# An antibody Fv against a gamma carbonic anhydrase family protein

How do you grip a surface that mixes grease, charge and bare backbone? That is the problem posed by our target, a gamma carbonic anhydrase family protein from Actinomycetes. Its site spreads over strands and loops, where hydrophobic side chains lie beside glutamates, an arginine and exposed peptide groups. Covering the nonpolar parts risks burying polar groups without a partner.

The target sequence: MLTAEDGEVRTGANVVVMENALIRGRGRHPAVLGDAVLIGPHAHINGATVEDEVFVATGVSMFPGAVAGTGSELRINSVLHVNSRLLPGVVVPIGWVAVGDPAELYSPDRHAEIWEIQRALDFEGTVYGVPADTPMRTIMARQADYYAAHLYDRRHAGR

The starting Fv: VH: QVQLQQSGAELMNPGASVKISCKSTGYPIKYNKMEWVKQRPGHGLEWMGEIVAGFGEINHNEKFKGKAIFTADASSNTAYMELSSLTSEDSAVYYCARPRGGRFAGLDYWGQGTLVTVSA VL: DVLMTQTPLSLPVSLGDQASISCRSSQTLLDFYGMNNLEWYLQKPGQSPKLLIYKASFRYSGVPDRVSGSGSGTDFTLKISRVEAEDLGVYYCFQTFNYPYTFGGGTKLEIK

Modelled complex:
């Protein structure tokens, strides 16, 4: 499903999008897919750039501001984190997290190392539009208002 | 833009070991695949295996398991293949090759080949 | 292992002829994503192999239009519509669907 709630979605030629994949634009972070791209089932491309000849496997998550460089391969259930960039041809192992610019790759059990890099990438500002360390109550109130403003859009698109 | 430069020809005695290097210029090899291919005179091409530098994923052709060891040094941008217990069957040209990446690309970058000759 | 059978082993031609090379795999190369994991390479004497075609039918950058790939599943064909001197050499098909990856035995394209 392609959606551009408050951001653009653009695609090149020869793009394949498989079942239950979600591609969404996000404000200052459009979703951009190059040429000869495969987006596997259940993948979530959220305000991210997928350059030419990238393979995005089943269940991959790409966060806003992320860039998968030409010819990179994101294997099943891997993650390309917020504002992180894969250099061309990089292979991300099954279930691993790619984080940073340029990205380093961590197995998911290395949470502390992933977190230290992620904290510097302005997740809250990029994803929620709030300063770092904003209380969750405030974030959720803001998110509830955002989705309430789009109720008519979802109701009509869901028909 | 990627260029692969292999080490020079080797003349080896039976039972010895040899280590072939493949230096990449252009994009880093870290987290990238490197393939190794054998070509004996009068025989075709034969895939030996691959390595992904950085986290050390190795996939062997079972035929070469125990014969060939793949390593890589991301800091020097160089991949290596070591052949052990050399016999005349190991006399061949060995190539490193690097796919552009992903499942949509072929092996578009090849080294010049390294001739290994094992004396009888 | 996936067996890759190329025919013919040798293909003598005159310049300007059409040429057709067959590659057959012992099992389907069509993956879950609908892609045929088959490549074609040309090796000229004294040179490394060069990629011509990937995913059965996509022409690599710089490969002339007279060279084309076709086929799906187990049967694949490389065609050259008008053979030129630069097309002479040994052609290999190569599958990357299942480990170990395997080459065909090669087809030598040579002058009659």

Every structure and binding outcome here comes from computation, not experiment. HC and LC mark the antibody's heavy and light chains, each numbered sequentially. We compare each candidate with the parent sequence, meaning the best design so far.

## The heavy-chain loops around target V91 and E53

We begin in CDR-H2, where the predicted binding call for HC V52→I is a gain. The valine only grazes target V91, while isoleucine, one carbon longer, packs against it, plausibly filling a small hydrophobic gap. Elsewhere, HC R103 picks up packing on target E73. This becomes the parent sequence.

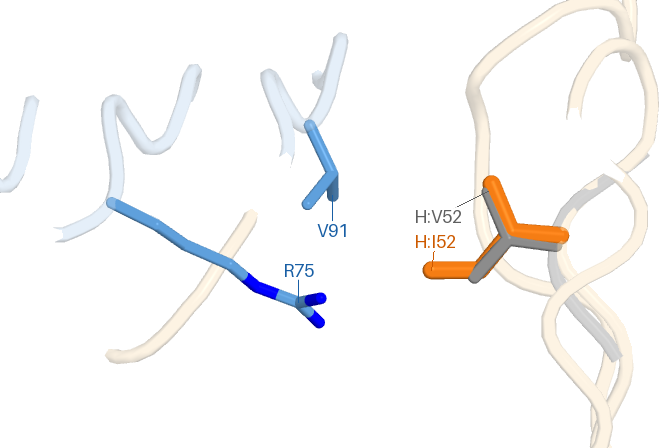
HC V52→I beside target V91 and R75, with the old side chain in gray, the new one in orange and target residues in blue. Each close-up shows one of several predicted models, with close polar atoms joined by dashes; the text goes by what most predictions agree on, which may be fewer bonds.

As far as predicted binding goes, HC G101→N is about neutral. This CDR-H3 glycine just brushes target G71 and G89. Asparagine packs on target E53 and G71 and hydrogen-bonds to E53, but the cost of stripping water from polar groups may cancel the benefit. We keep the glycine.

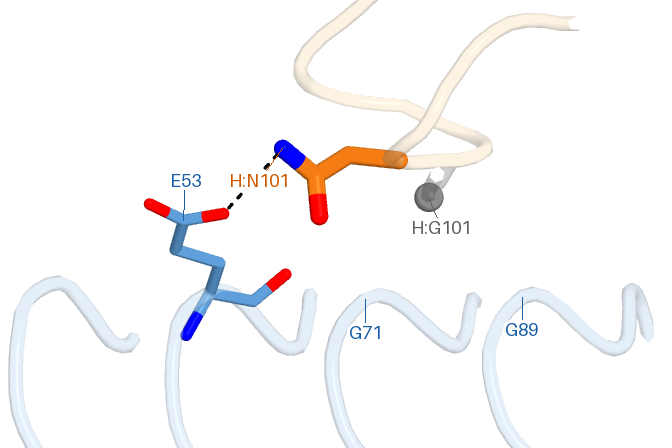
HC G101→N with target E53, G71 and G89.

With HC K33→W/G101→L/A105→H, binding is expected to fall sharply. In the parent sequence, HC K33 pairs with target E73 and packs on V91, while the other two positions hardly reach the target. Three larger side chains may crowd the interface, but the candidate has no reliable pose to check, and we drop it.

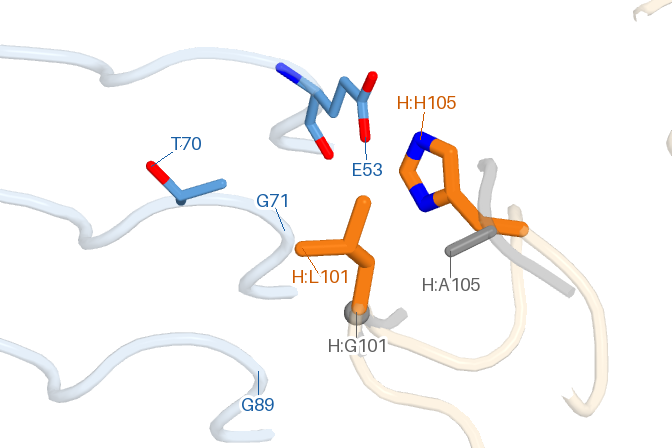
HC G101→L/A105→H with target E53, T70, G71 and G89.

Candidate HC K33→A/R103→Y/F104→L shows a large loss in computed affinity. HC K33 and R103 both form salt bridges with target E73, and HC F104 rests on target L38, E53, V54 and F55. Both positive charges go and the ring gives way to a smaller side chain. With no trustworthy pose, we cannot apportion the blame.

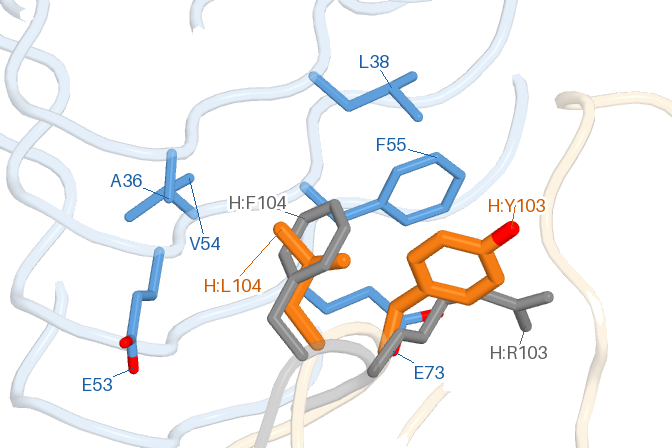
HC R103→Y/F104→L with target L38, E53, V54, F55 and E73.

For HC N32→S/R103→E with LC Y54→L, predicted affinity points steeply down. The parent sequence has hydrogen bonds from HC N32 to the target P88 backbone and from framework residue LC Y54 to target E53. Leucine cannot supply the latter, and glutamate at HC 103 would face target E73 with like charge. Repulsion is plausible, though the placement is too uncertain to show it.

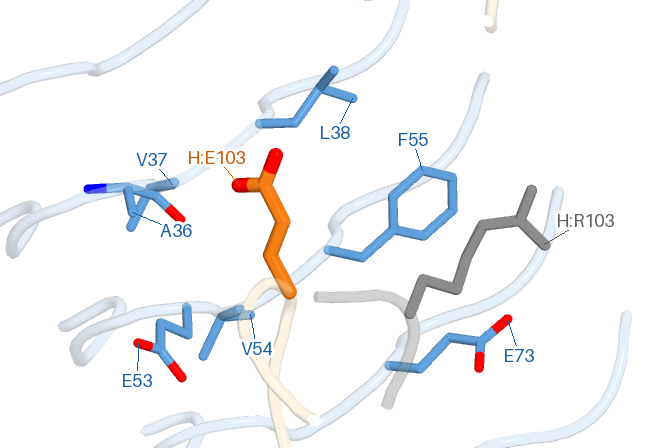
HC R103→E, laid onto the earlier design's pose, with target L38, E53, F55 and E73.

## The target backbone around P88 and G71, and its neighbours

Relative to the parent sequence, HC Y31→F is predicted to bind far worse. This CDR-H1 tyrosine packs on target V90, E104 and L105, hydrogen-bonds to E104 and the L105 backbone, and pairs backbone to backbone with V91. Phenylalanine retains only that pairing and the L105 packing. Since just a hydroxyl is removed, we can infer that it helps seat the ring.

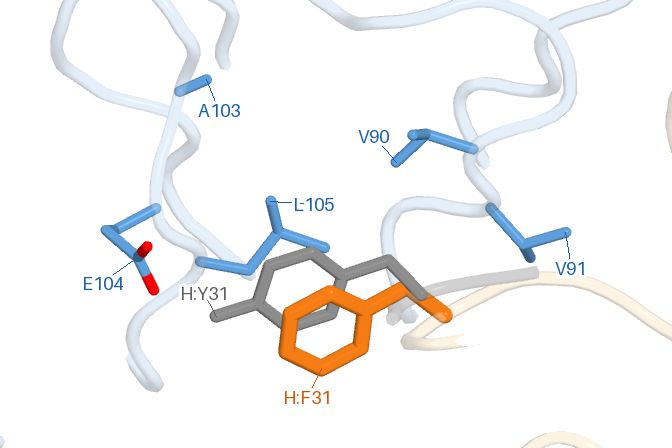
HC Y31→F with target V90, V91, E104 and L105.

The computed call for HC N32→R/G101→F/R103→Y is a gain. HC R32 preserves the hydrogen bond to the target P88 backbone and extends its packing from G89 to V90. HC F101 covers target E53, T70 and G71, which glycine left largely open. HC Y103 still packs on target F55 and E73, trading the salt bridge for a hydrogen bond from its own backbone to E73.

The neighbours adjust too. HC Y27 exchanges packing on target P88 for a backbone-directed hydrogen bond, LC Y33 reaches target A57, HC P28 leaves target L87, and HC K33 loses its salt bridge to target E73. Broader packing may outweigh the lost ion pairs, though no single edit can claim the credit. All three enter the parent sequence.

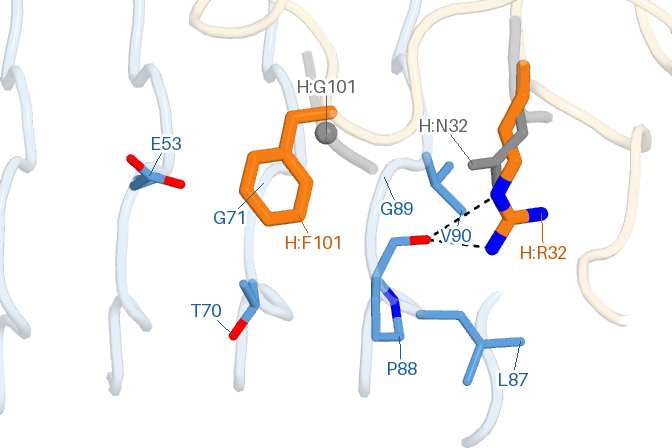
HC N32→R/G101→F with target E53, T70, G71, P88, G89 and V90.

In terms of modelled binding, HC R32→A/F104→Y with LC Y54→Q is strongly detrimental. Alanine removes most of the side chain lying on target G89 and V90, and tyrosine would bring a hydroxyl to the largely nonpolar patch at target L38, V54 and F55. LC Y54 by now scarcely meets target E53. No dependable pose emerges, so the cause stays open.

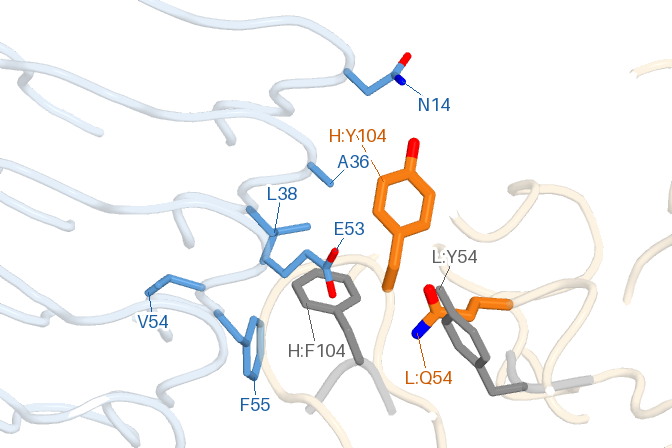
HC F104→Y and LC Y54→Q with target L38, E53, V54 and F55.

Once we make HC Y103→G, binding is expected to decrease. Glycine makes only glancing contact with target F55, G71 and E73, so the ring's packing is gone. The backbone hydrogen bond to target E73 goes too, which suggests that a substantial side chain helps hold the loop in place. The tyrosine stays.

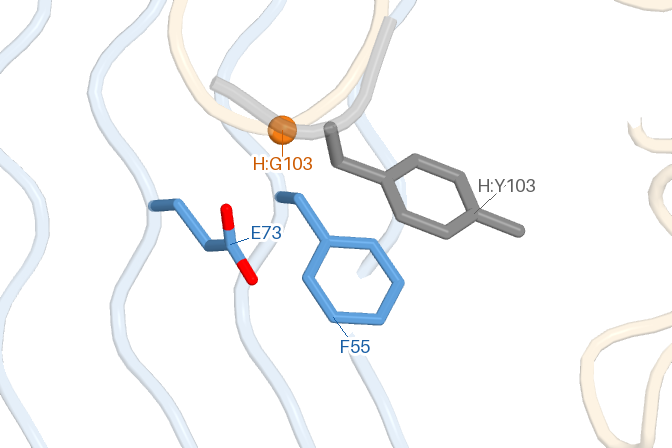
HC Y103→G with target F55 and E73.

Candidate HC Y27→I/G102→L/Y103→N gives a large drop in predicted affinity. All three original residues make hydrogen bonds: HC Y27 to the target P88 backbone, HC G102 to the target G71 backbone, and HC Y103 to target E73. The antibody now shifts on the target, and none of the replacements holds a consistent contact. Disturbing two loops at once may remove what fixes the orientation.

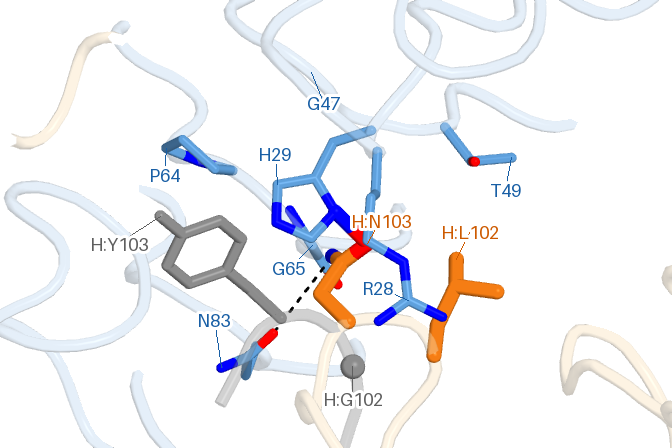
HC G102→L/Y103→N, with the old binder laid onto the new pose, near target R28, H29, G47, T49, P64, G65 and N83.

For HC G102→R alone, computed affinity goes down. An arginine near target E73 sounds attractive, but it only skims that residue, and the backbone hydrogen bond to target G71 disappears. HC Y103 also loses its hold on target E73, and HC F104 loses target L38. Glycine probably allows a close approach or a loop shape that larger residues cannot, and we keep it.

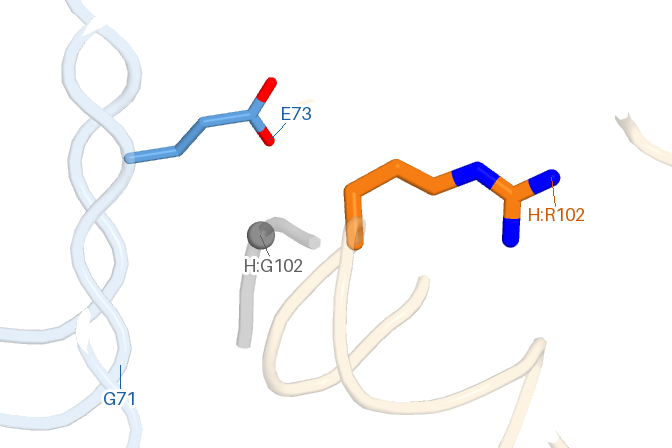
HC G102→R with target G71 and E73.

## CDR-H2 and the target surface from R75 to L105

Against the parent sequence, HC E57→W/F101→Q with LC Y54→K is predicted to bind much more weakly. Tryptophan cannot replace the salt bridge from HC E57 to target R75, and glutamine removes the ring covering target E53, T70 and G71. Lysine would sit near target E53, where LC Y54 has only slight contact. The model finds no convincing pose, leaving these effects unseparated.

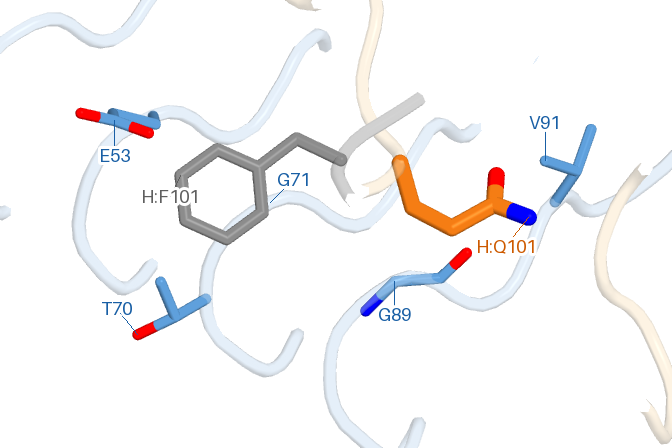
HC F101→Q with target E53, T70, G71, G89 and V91.

The predicted call for HC F55→V is a gain. The phenylalanine packs on target P93, W96 and L105, while valine keeps the first two and gives up L105. The contacts alone don't explain the improvement, though a compact hydrophobic side chain may fit here more easily. Valine joins the parent sequence.

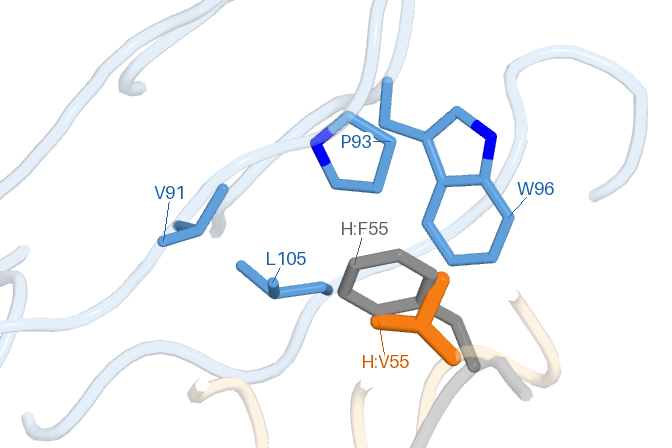
HC F55→V with target P93, W96 and L105.

As for expected binding, HC Y31→R is severely detrimental. Arginine could in principle pair with target E104, but it gives up the tyrosine ring that lies on target V90 and L105, and no credible pose results. A flexible, charged chain seems a poor substitute for a ring with a precisely placed hydroxyl.

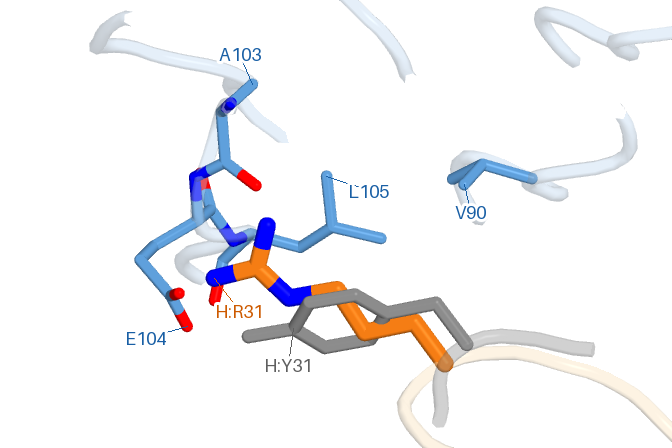
HC Y31→R, laid onto the earlier design's pose, with target V90, E104 and L105.

With HC Y31→W, binding is expected to decrease. Tryptophan keeps the packing on target V90, E104 and L105 and the backbone pairing with V91, but loses the hydrogen bonds to E104 and the L105 backbone. That retained packing may be why the predicted loss is milder than with phenylalanine. Tyrosine, which offers both packing and polar contacts, stays.

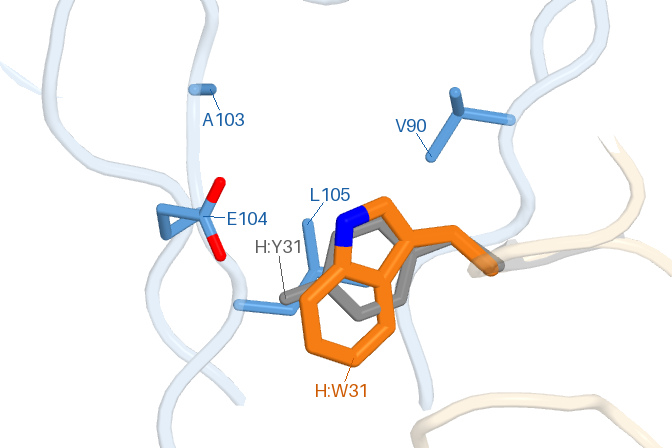
HC Y31→W with target V90, E104 and L105.

## CDR-H3 and the patch around target F55

Candidate HC G102→L/Y103→W/F104→K shows a large loss in modelled affinity. HC L102 packs on target F55 and E73 but lacks the backbone bond to G71. HC W103 packs on target L38 and F55 and lets go of E73. HC K104 forms a salt bridge with target E53 while abandoning L38, V54 and F55, and HC F101 adds target G89. The new contacts apparently cannot repay the lost backbone bonds and the packing of HC F104.

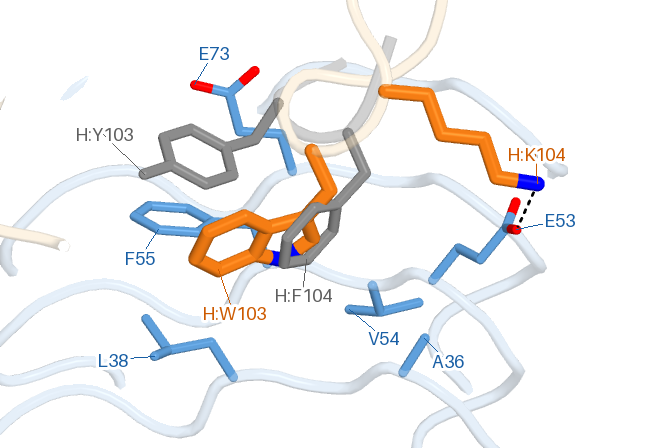
HC Y103→W/F104→K with target L38, E53, V54, F55 and E73.

## The whole interface

The best design overall carries HC N32→R/V52→I/F55→V/G101→F/R103→Y. It is predicted to bind far better than the start, and its modelled interface is confident.

Its sequence: VH: QVQLQQSGAELMNPGASVKISCKSTGYPIKYRKMEWVKQRPGHGLEWMGEIIAGVGEINHNEKFKGKAIFTADASSNTAYMELSSLTSEDSAVYYCARPRFGYFAGLDYWGQGTLVTVSA VL: DVLMTQTPLSLPVSLGDQASISCRSSQTLLDFYGMNNLEWYLQKPGQSPKLLIYKASFRYSGVPDRVSGSGSGTDFTLKISRVEAEDLGVYYCFQTFNYPYTFGGGTKLEIK

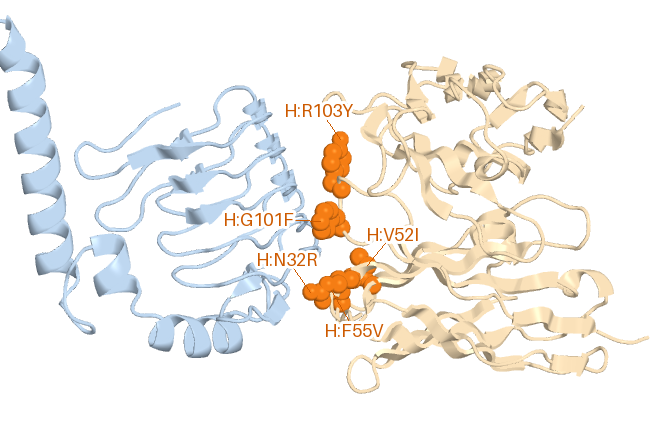
The final complex, with the target in pale blue, the binder in pale orange and the side chains that differ from the start as orange spheres.

So what does this target want? In CDR-H1, the predictions favor tyrosine at HC 31, packing and hydrogen-bonding around target E104 and L105. In CDR-H2, they favor aliphatic side chains of the right reach: isoleucine at HC 52 by target V91, and valine at HC 55 on target P93 and W96.

In CDR-H3, they favor glycine at HC 102 against the target G71 backbone, flanked by aromatic rings at HC 101, 103 and 104 that cover target E53, F55 and their neighbours. Of those rings, only HC 103 is changed on its own, and the support for HC F101, like that for HC R32 beside target P88, comes from a combined edit.

The model also retains salt bridges from HC K30 to target E104 and from HC E57 to target R75, along with LC F32 on target P41 and LC Y33 spanning target M18 to T58, though none is tested alone. The predictions argue against replacing HC Y31, enlarging HC G102, stripping the side chain from HC 103, or giving up ring packing and backbone hydrogen bonds to put a charge beside a glutamate.